Designing a minibinder against transketolase

The binder covered a mostly helical surface of a transketolase from the Terrabacteria group, where nonpolar side chains lay among polar and acidic ones. All structures and outcomes here were computed predictions, and none came from an experiment.

Target sequence: MRNHVIDELMNLASKDKRAFLVTADLGYNVIEKFRDAFPDRYLNVGIAEQNMCSVAAGLGMEGYMVFTYSIGNFPTLRGIEQIRNNICYHNANVKILSVGGGFAYGDLGMTHHATEDIAMMRALPNMKVYVPSDEVDAVACFKEVVSFDGPAFIRMARGKEAVFHEQNDIINPSKLQRYTSVGKDINIITCGTLLGEGKKLQKMFENKGVSTGVFSVLRVKPLCNDEIKELALNSKLVITMEEHNVVGGFGGAVAEALSEIEEKHAVLYRAGLQDTYTSKIGNQDFLRDYYEMNAEKVFAHVMENYEL

Starting binder, 68 residues: MPKRVYDEEELRELLRKAYRIVVRRLLKKLRDGDSSLNEKLIKRVDAISAAFNLYNYDELERFVEEHS

Predicted starting complex, target first:
Amino acid sequence: MRNHVIDELMNLASKDKRAFLVTADLGYNVIEKFRDAFPDRYLNVGIAEQNMCSVAAGLGMEGYMVFTYSIGNFPTLRGIEQIRNNICYHNANVKILSVGGGFAYGDLGMTHHATEDIAMMRALPNMKVYVPSDEVDAVACFKEVVSFDGPAFIRMARGKEAVFHEQNDIINPSKLQRYTSVGKDINIITCGTLLGEGKKLQKMFENKGVSTGVFSVLRVKPLCNDEIKELALNSKLVITMEEHNVVGGFGGAVAEALSEIEEKHAVLYRAGLQDTYTSKIGNQDFLRDYYEMNAEKVFAHVMENYEL
Amino acid sequence: MPKRVYDEEELRELLRKAYRIVVRRLLKKLRDGDSSLNEKLIKRVDAISAAFNLYNYDELERFVEEHS
């Protein structure tokens, strides 16, 4: 995922002199090709994501399309004041590229578990929030954020995630991504790289005779509210799946959309981190299982707690 | 504390003008092939952000006037 987005940034910069990259001493083995090709449109500010965001805001106000790059929680948490006050308040043309959302750096422990970044970004006026599921989705999200002036956030995996799309698929990030028809009993909506677990979960329910759809969201803000409401109006249960705190996350955005429905509609179960800091260290698969957001744990929870 | 009342448009323009002064100097160094980062210029961007975020708008106005 990461390398595909950087290749698109390289292609953009070859055609558009507005493209500018700012880093905070991170991006080893990733950013060097941009720096070497476009030295007058690259700046490393040192280990200072706050300063990275301030410099990016100033460059944006000079007419650049500015990309910031960092890992884990650093591209958001360390600069949140500058993102809010200096980027979003001014609607500056700054695109925040984050690598390693959720548990992608699981082995590095809680300081590198980016489990609140979606909540922080979706709370900010003018910010658009993108969480691609695979490398094809990530390229489509990148092309969309280039198409407009203003702040955007793209939450990327590190790499080696499953690829669900053909390389030539036409993807509209603003639309609900549909992998099945609408389920009559359950509709599963995934955010990010949990799409593989969502697809396994859909098959597990179908094997029990439960009519189940599976979908993903690429653009969390603005959310595809009408399509989300369609799923809830036509089923008994909506399941959201996210590698993030369920408080303020993607499931929270879905809950906000469902709260606008006056008619009888599906109950919502939000699968993800259940409003706790992580205390375990391990790879992504271990942490997904321990914190009960994989297909097996979500299936067991639903079968125990919901009548279908 | 601000010594006078600012409206939202005045505050946005004040920050934009202050940033422009430093950022244009940074861009010139990059265009001239100066591979060294001027830490002083980068730190001044932070000081501009801090002055705005801490409501020290008089400092920003003086900075803009001195470099206009």
């Amino acid at each position: 995922m990461r390398n595909h987005v950087i290749d698109e940034l390289m292609n953009l910069a070859s055609k558009d002199k507005r493209a500018f990259l700012v880093t905070a001493d991170l991006g080893y083995n990733v950013i060097e090709k941009f720096r070497d090709a476009f030295p007058d449109r690259y700046l490393n500010v040192g280990i200072a994501e706050q300063n990275m965001c301030s410099v990016a805001a100033g460059l944006g106000m000079e007419g650049y399309m500015v990309f910031t790059y960092s890992i884990g929680n650093f591209p958001t948490l360390r600069g949140i004041e500058q993102i809010r006050n200096n980027i979003c308040y001014h609607n500056a043309n700054v695109k925040i590229l984050s690598v390693g959302g959720g548990f992608a750096y699981g082995d590095l422990g809680m300081t590198h578990h980016a489990t609140e970044d979606i909540a922080m970004m979706r709370a900010l006026p003018n910010m658009k929030v993108y969480v691609p599921s695979d490398e094809v989705d990530a390229v489509a999200c990148f092309k969309e954020v280039v198409s407009f002036d203003g702040p955007a956030f793209i939450r990327m995996a590190r790499g080696k995630e499953a690829v669900f799309h053909e390389q030539n698929d036409i993807i509209n990030p603003s639309k609900l991504q549909r992998y099945t028809s609408v389920g009559k009993d359950i509709n599963i909506i995934t955010c990010g790289t949990l799409l593989g677990e969502g697809k396994k979960l859909q098959k597990m329910f179908e094997n029990k005779g439960v009519s189940t759809g599976v979908f993903s969201v690429l653009r969390v803000k603005p959310l595809c509210n009408d399509e989300i409401k369609e799923l809830a109006l036509n089923s008994k249960l909506v399941i959201t799946m996210e590698e993030h705190n369920v408080v303020g996350g993607f499931g929270g955005a879905v809950a906000e959309a469902l709260s606008e429905i006056e008619e009888k509609h599906a109950v919502l179960y939000r699968a993800g981190l259940q409003d706790t800091y992580t205390s375990k260290i391990g790879n992504q698969d271990f942490l997904r299982d321990y914190y009960e957001m994989n297909a097996e744990k979500v299936f067991a929870h639903v079968m125990e707690n919901y009548e279908l | 504390m601000p010594k006078r009342v600012y409206d939202e448009e005045e505050l946005r323009e004040l920050l934009r003008k202050a940033y422009r002064i430093v950022v244009r100097r940074l861009l010139k160094k990059l265009r001239d092939g100066d591979s060294s980062l001027n830490e002083k210029l980068i730190k001044r961007v932070d000081a501009i952000s801090a002055a705005f975020n801490l409501y020290n708008y008089d400092e920003l106005e003086r900075f803009v006037e001195e470099h206009s």

The binder met this surface with two helices and the loop between them. Each candidate was made from the best design so far, called the reference, and compared with it. Substitutions always refer to the binder.

1. With R12W, Y19T, L27V and D46Q, the candidate was expected to be a weaker binder than the starting design. It had no reliable modelled pose. Binder R12, Y19 and D46 had made hydrogen bonds to the target's Y89 backbone, N86 and N51, respectively, and L27 had filled a nonpolar patch. Any of the four changes could have been responsible.

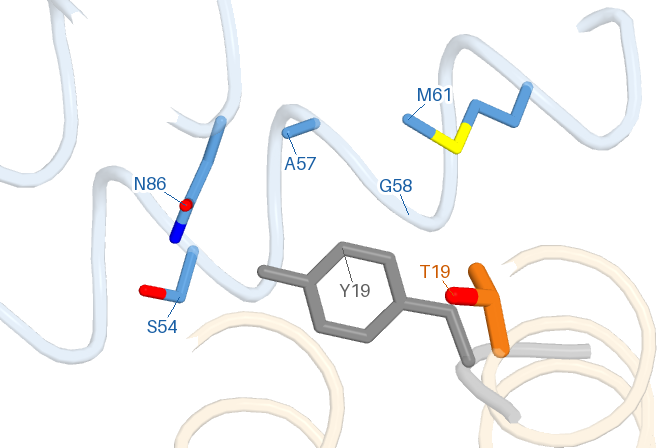
Y19T beside target G58, M61 and N86, with the old side chain gray, the new one orange and target residues blue, as in all close-ups. The close-ups each come from a single predicted structure, whose polar contacts are dashed; a bond that most other predictions lack is treated as absent in the text.

2. E8R, L15F and L27M were also expected to give a weaker binder. The original residues, all in the first helix, had touched target Y89, H90 and the F20/L59/Y64 patch, respectively. Without a dependable pose, the charge reversal could not be separated from the two changes in shape.

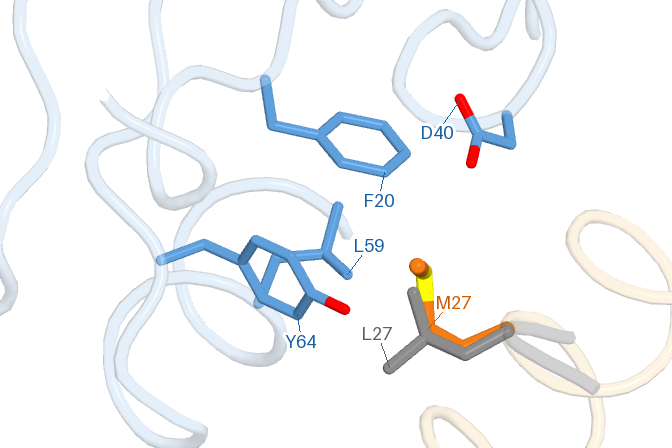
L27M near target F20, L59 and Y64.

3. V45Q alone was expected to make a weaker binder. Valine in the second helix had rested against target S54 and V55, and the glutamine variant could not be placed with confidence. A long polar side chain probably suited this close, partly nonpolar contact poorly.

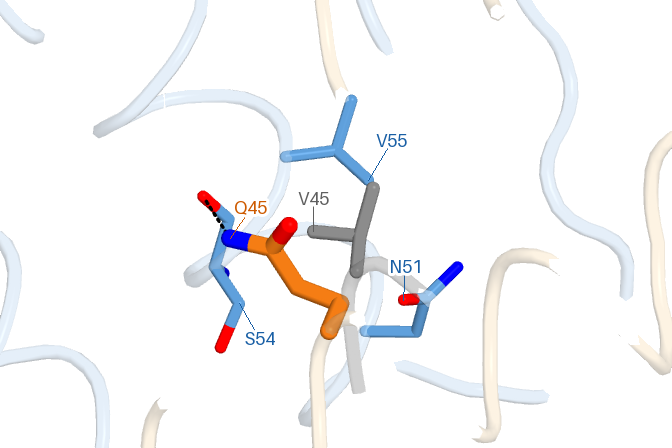
V45Q near target N51, S54 and V55.

4. The combination of L27V, L37A, I42R and V45L was expected to be a weaker binder. It shortened two leucines, including loop residue L37 beside target L43, added charge near target N51, and reshaped the contact with target S54 and V55. No trustworthy pose emerged to show which mattered.

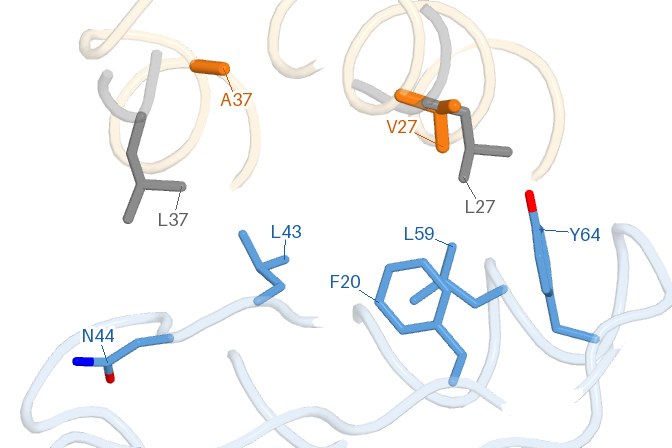
L27V and L37A with target F20, L43, L59 and Y64.

5. For R12Y, L30A and I42V, a weaker binder was again expected. Binder R12 had reached target Y89 and H90, L30 had touched target F20 and D40, and I42 had hydrogen-bonded through its backbone to target N51. Trimming two nonpolar side chains may have cost packing, but the pose was too uncertain to tell.

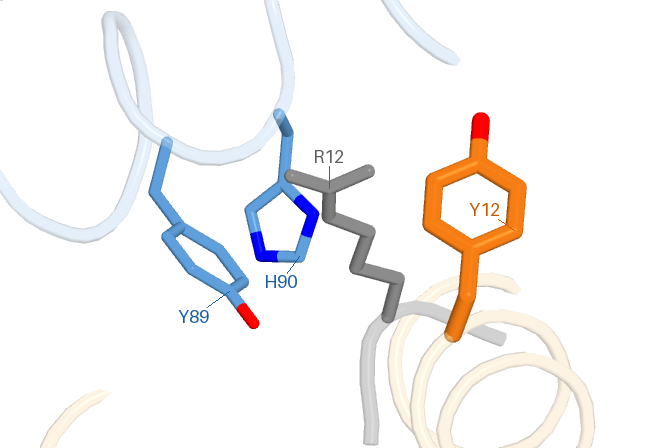
R12Y beside target Y89 and H90.

6. The candidate carrying R20M, L27Q, L30I and V45S was expected to be a weaker binder. Methionine could not keep binder R20's salt bridge to target E62, while glutamine and serine put polar groups where the binder had met target L59 and V55. These were only possible causes, since no convincing pose was found.

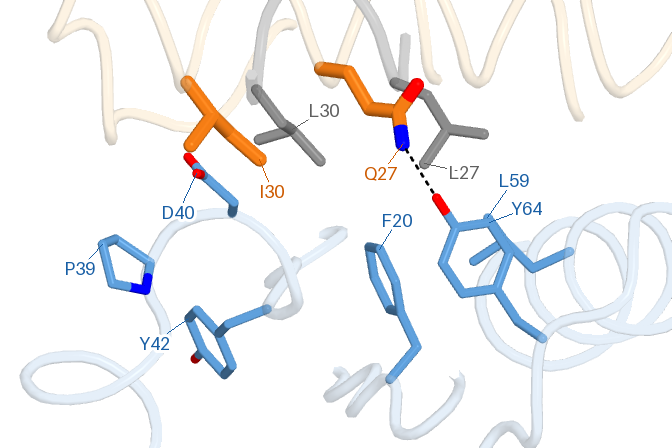
L27Q and L30I near target F20, D40, L59 and Y64.

7. E8G, L27M and I42L left predicted binding about the same, and the starting design remained the reference. Glycine gave up most contact with target Y89, methionine still covered target F20, L59 and Y64, and leucine kept the backbone bond to target N51 while adding contact with target V45 and N51. Since L27M was tolerated here, E8R or L15F became the likelier problem in candidate 2.

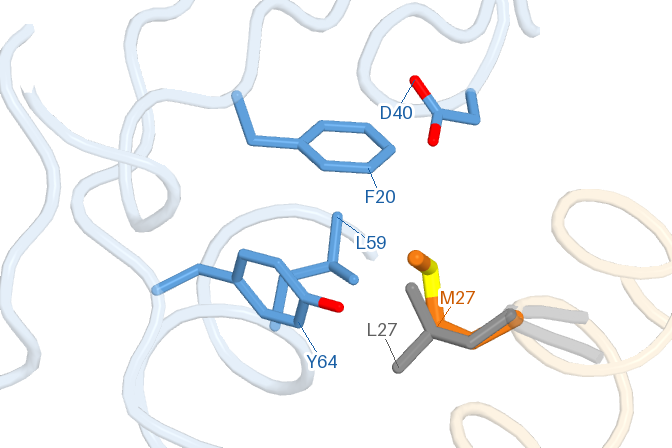
L27M against target F20, L59 and Y64.

8. R20H by itself was expected to yield a stronger binder, and this candidate became the reference. In the first helix, a salt bridge to target E62 gave way to a hydrogen bond, with the compact ring still lying against the glutamate. Binder Y19 gained contact with target A57, and binder D46 moved its hydrogen bond from target N51 to S54, although binder I42 lost its backbone bond. The shorter side chain may have let the helices settle more favorably.

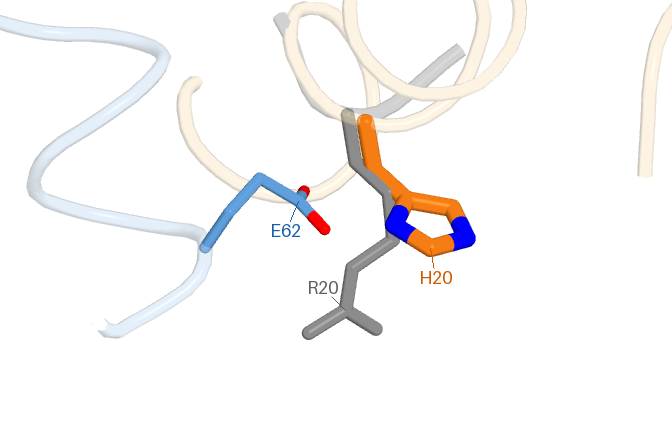
R20H beside target E62.

9. L26H with F52Y was expected to be a much weaker binder. Binder L26 had only grazed target L43, and F52 had leaned on target H90. Both substitutions added polar groups to nonpolar side chains, which might have disturbed the interface or the binder's own core. No credible pose was available to decide.

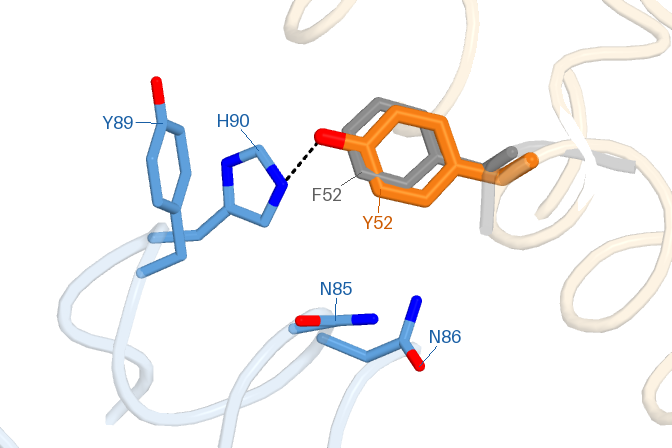
F52Y near target N85, N86, Y89 and H90.

10. R12K and V45I together were expected to make a stronger binder, and both were carried forward. Lysine touched target Y89 and H90, where arginine in the reference had touched only H90. Isoleucine kept the contact with target S54 and V55, offering one more carbon while retaining valine's branching near the backbone. Either could have supplied the gain, which came despite binder L27 losing contact with target F20.

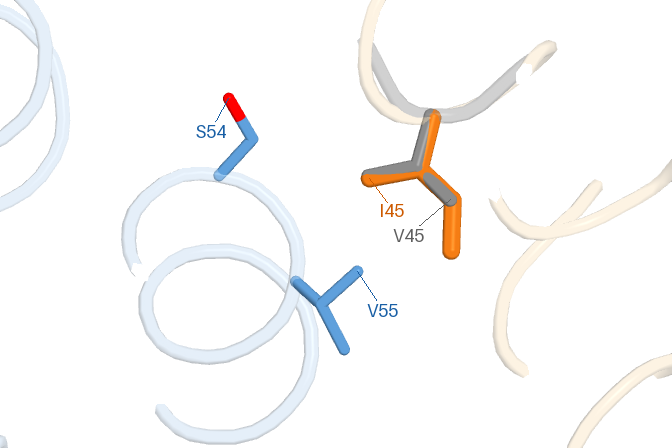
V45I against target S54 and V55.

11. A weaker binder was expected from S36V. Neither residue at this loop position made a lasting contact with the target. Elsewhere, binder D46 lost its hydrogen bond to target S54, but S49 gained one to target N86 and L27 regained target F20. The contacts did not clearly explain the result.

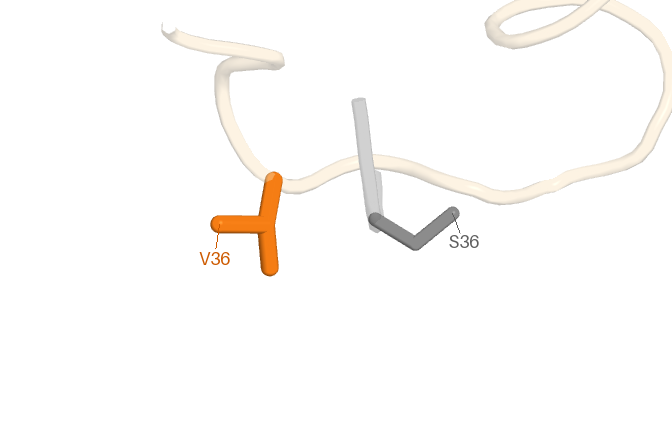
S36V, with the old binder laid onto the new pose and no target residue close enough to draw.

12. K12N plus D46Y was expected to be a weaker binder. The shorter asparagine scarcely reached target Y89 and H90. Tyrosine lay against target Q50 and N51 but lacked the aspartate's hydrogen bond to target S54. Lost reach and lost hydrogen bonding were both plausible causes.

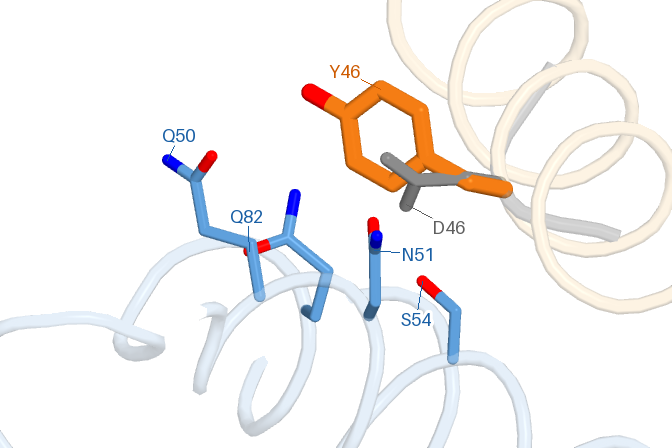
D46Y among target Q50, N51, S54 and Q82.

13. Y19W, R24Y and D46M produced what was expected to be a much weaker binder, with no well-defined pose. Binder Y19 had fitted against target A57, G58 and M61, where tryptophan may have been too bulky. Methionine also removed binder D46's ability to bond to target S54, whereas R24 had held no persistent contact in the reference.

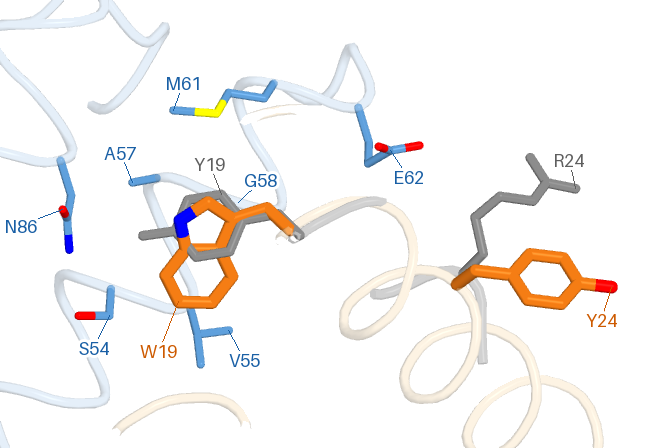
Y19W and R24Y near target A57, G58, M61 and E62.

14. With Y19F, V23I, I42L and A50D, a stronger binder was expected, and the candidate became the reference. Phenylalanine kept a ring against target G58 and M61, exchanging contact with A57 for N86. Isoleucine brought more nonpolar surface to the same target G58, L59 and E62 that valine had met. Leucine stayed beside target V45 and N51, and the new aspartate only brushed target Q50. Better packing was a reasonable inference, though no single substitution could be credited.

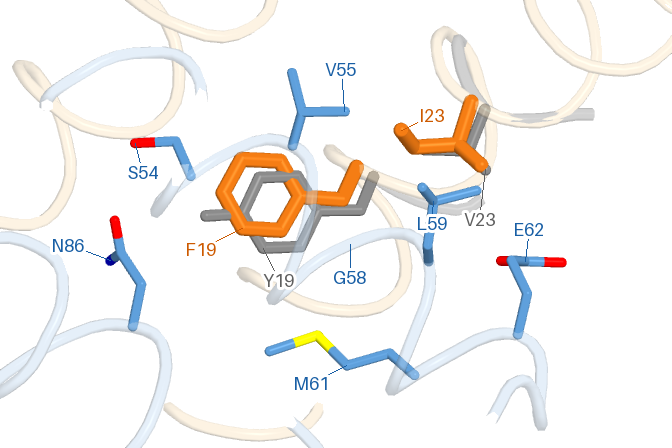
Y19F and V23I against target G58, L59, M61, E62 and N86.

15. L30I, L37A and Y55G were expected to give a stronger binder, and all three were kept. At position 30, contact shifted from target F20 to D40 and L43. Loop positions 37 and 55 had little or no target contact before or after, and binder N53 recovered a hydrogen bond to target N86. L30I and L37A had each appeared in a weaker candidate, showing that a group's outcome need not describe its members.

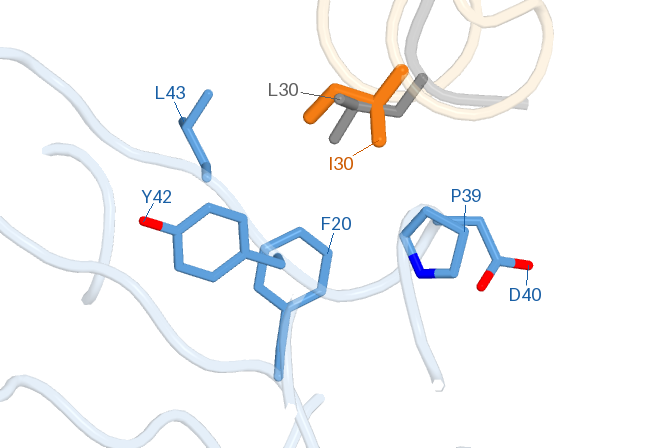
L30I near target F20, D40 and L43.

16. D50N and N53E were expected to make a weaker binder, so the reference stood. Position 50 remained marginal beside target Q50. Binder N53 had hydrogen-bonded to target N85 and N86, whereas glutamate lost both bonds and brought a negative charge close to target E81. That made N53E the likelier cause, although it was not tried alone.

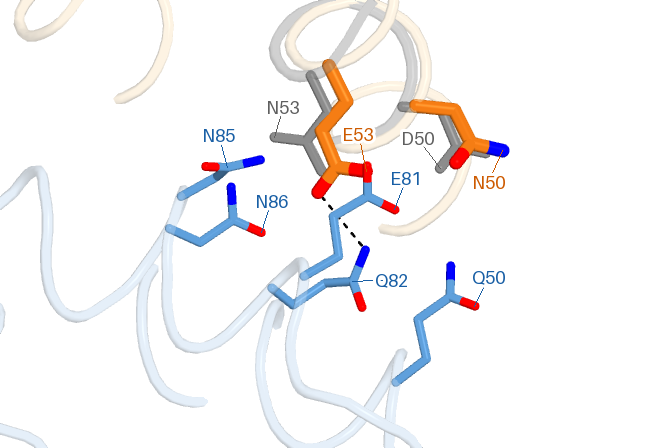
N53E and D50N with target Q50, E81, N85 and N86.

Candidate 15 was the best overall. It had a confidently modelled interface and was expected to be a much stronger binder than the starting design.

Final sequence: MPKRVYDEEELKELLRKAFHIVIRRLLKKIRDGDSSANEKLLKRIDAISDAFNLGNYDELERFVEEHS

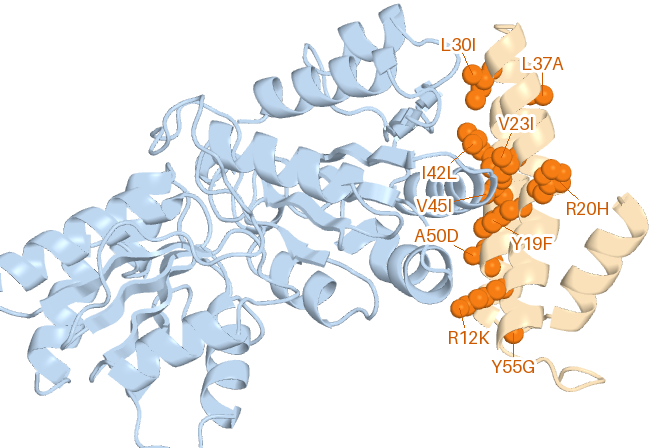
The final complex, with the target pale blue, the binder pale orange and side chains that differ from the start as orange spheres.

The predictions favored a largely nonpolar first-helix face: binder L15 against target M61, N86 and H90, F19 and I23 over target G58, L27 in the target's F20/L59/Y64 patch, and I30 beside target L43. Binder K12 supplied the length to reach target Y89 and H90, and H20 a compact hydrogen-bonding partner for target E62. In the second helix, they favored nonpolar L42 and I45 against target V45 and V55, with small polar D46, S49 and N53 bonding to target N51, S54, N85 and N86.

The clearest things to avoid were glutamine at binder position 45 and valine at loop position 36. Less certainly, because they came in groups, the predictions disfavored tryptophan at 19, larger replacements for D46, added polarity at 26 or 52, and an acidic side chain facing target E81.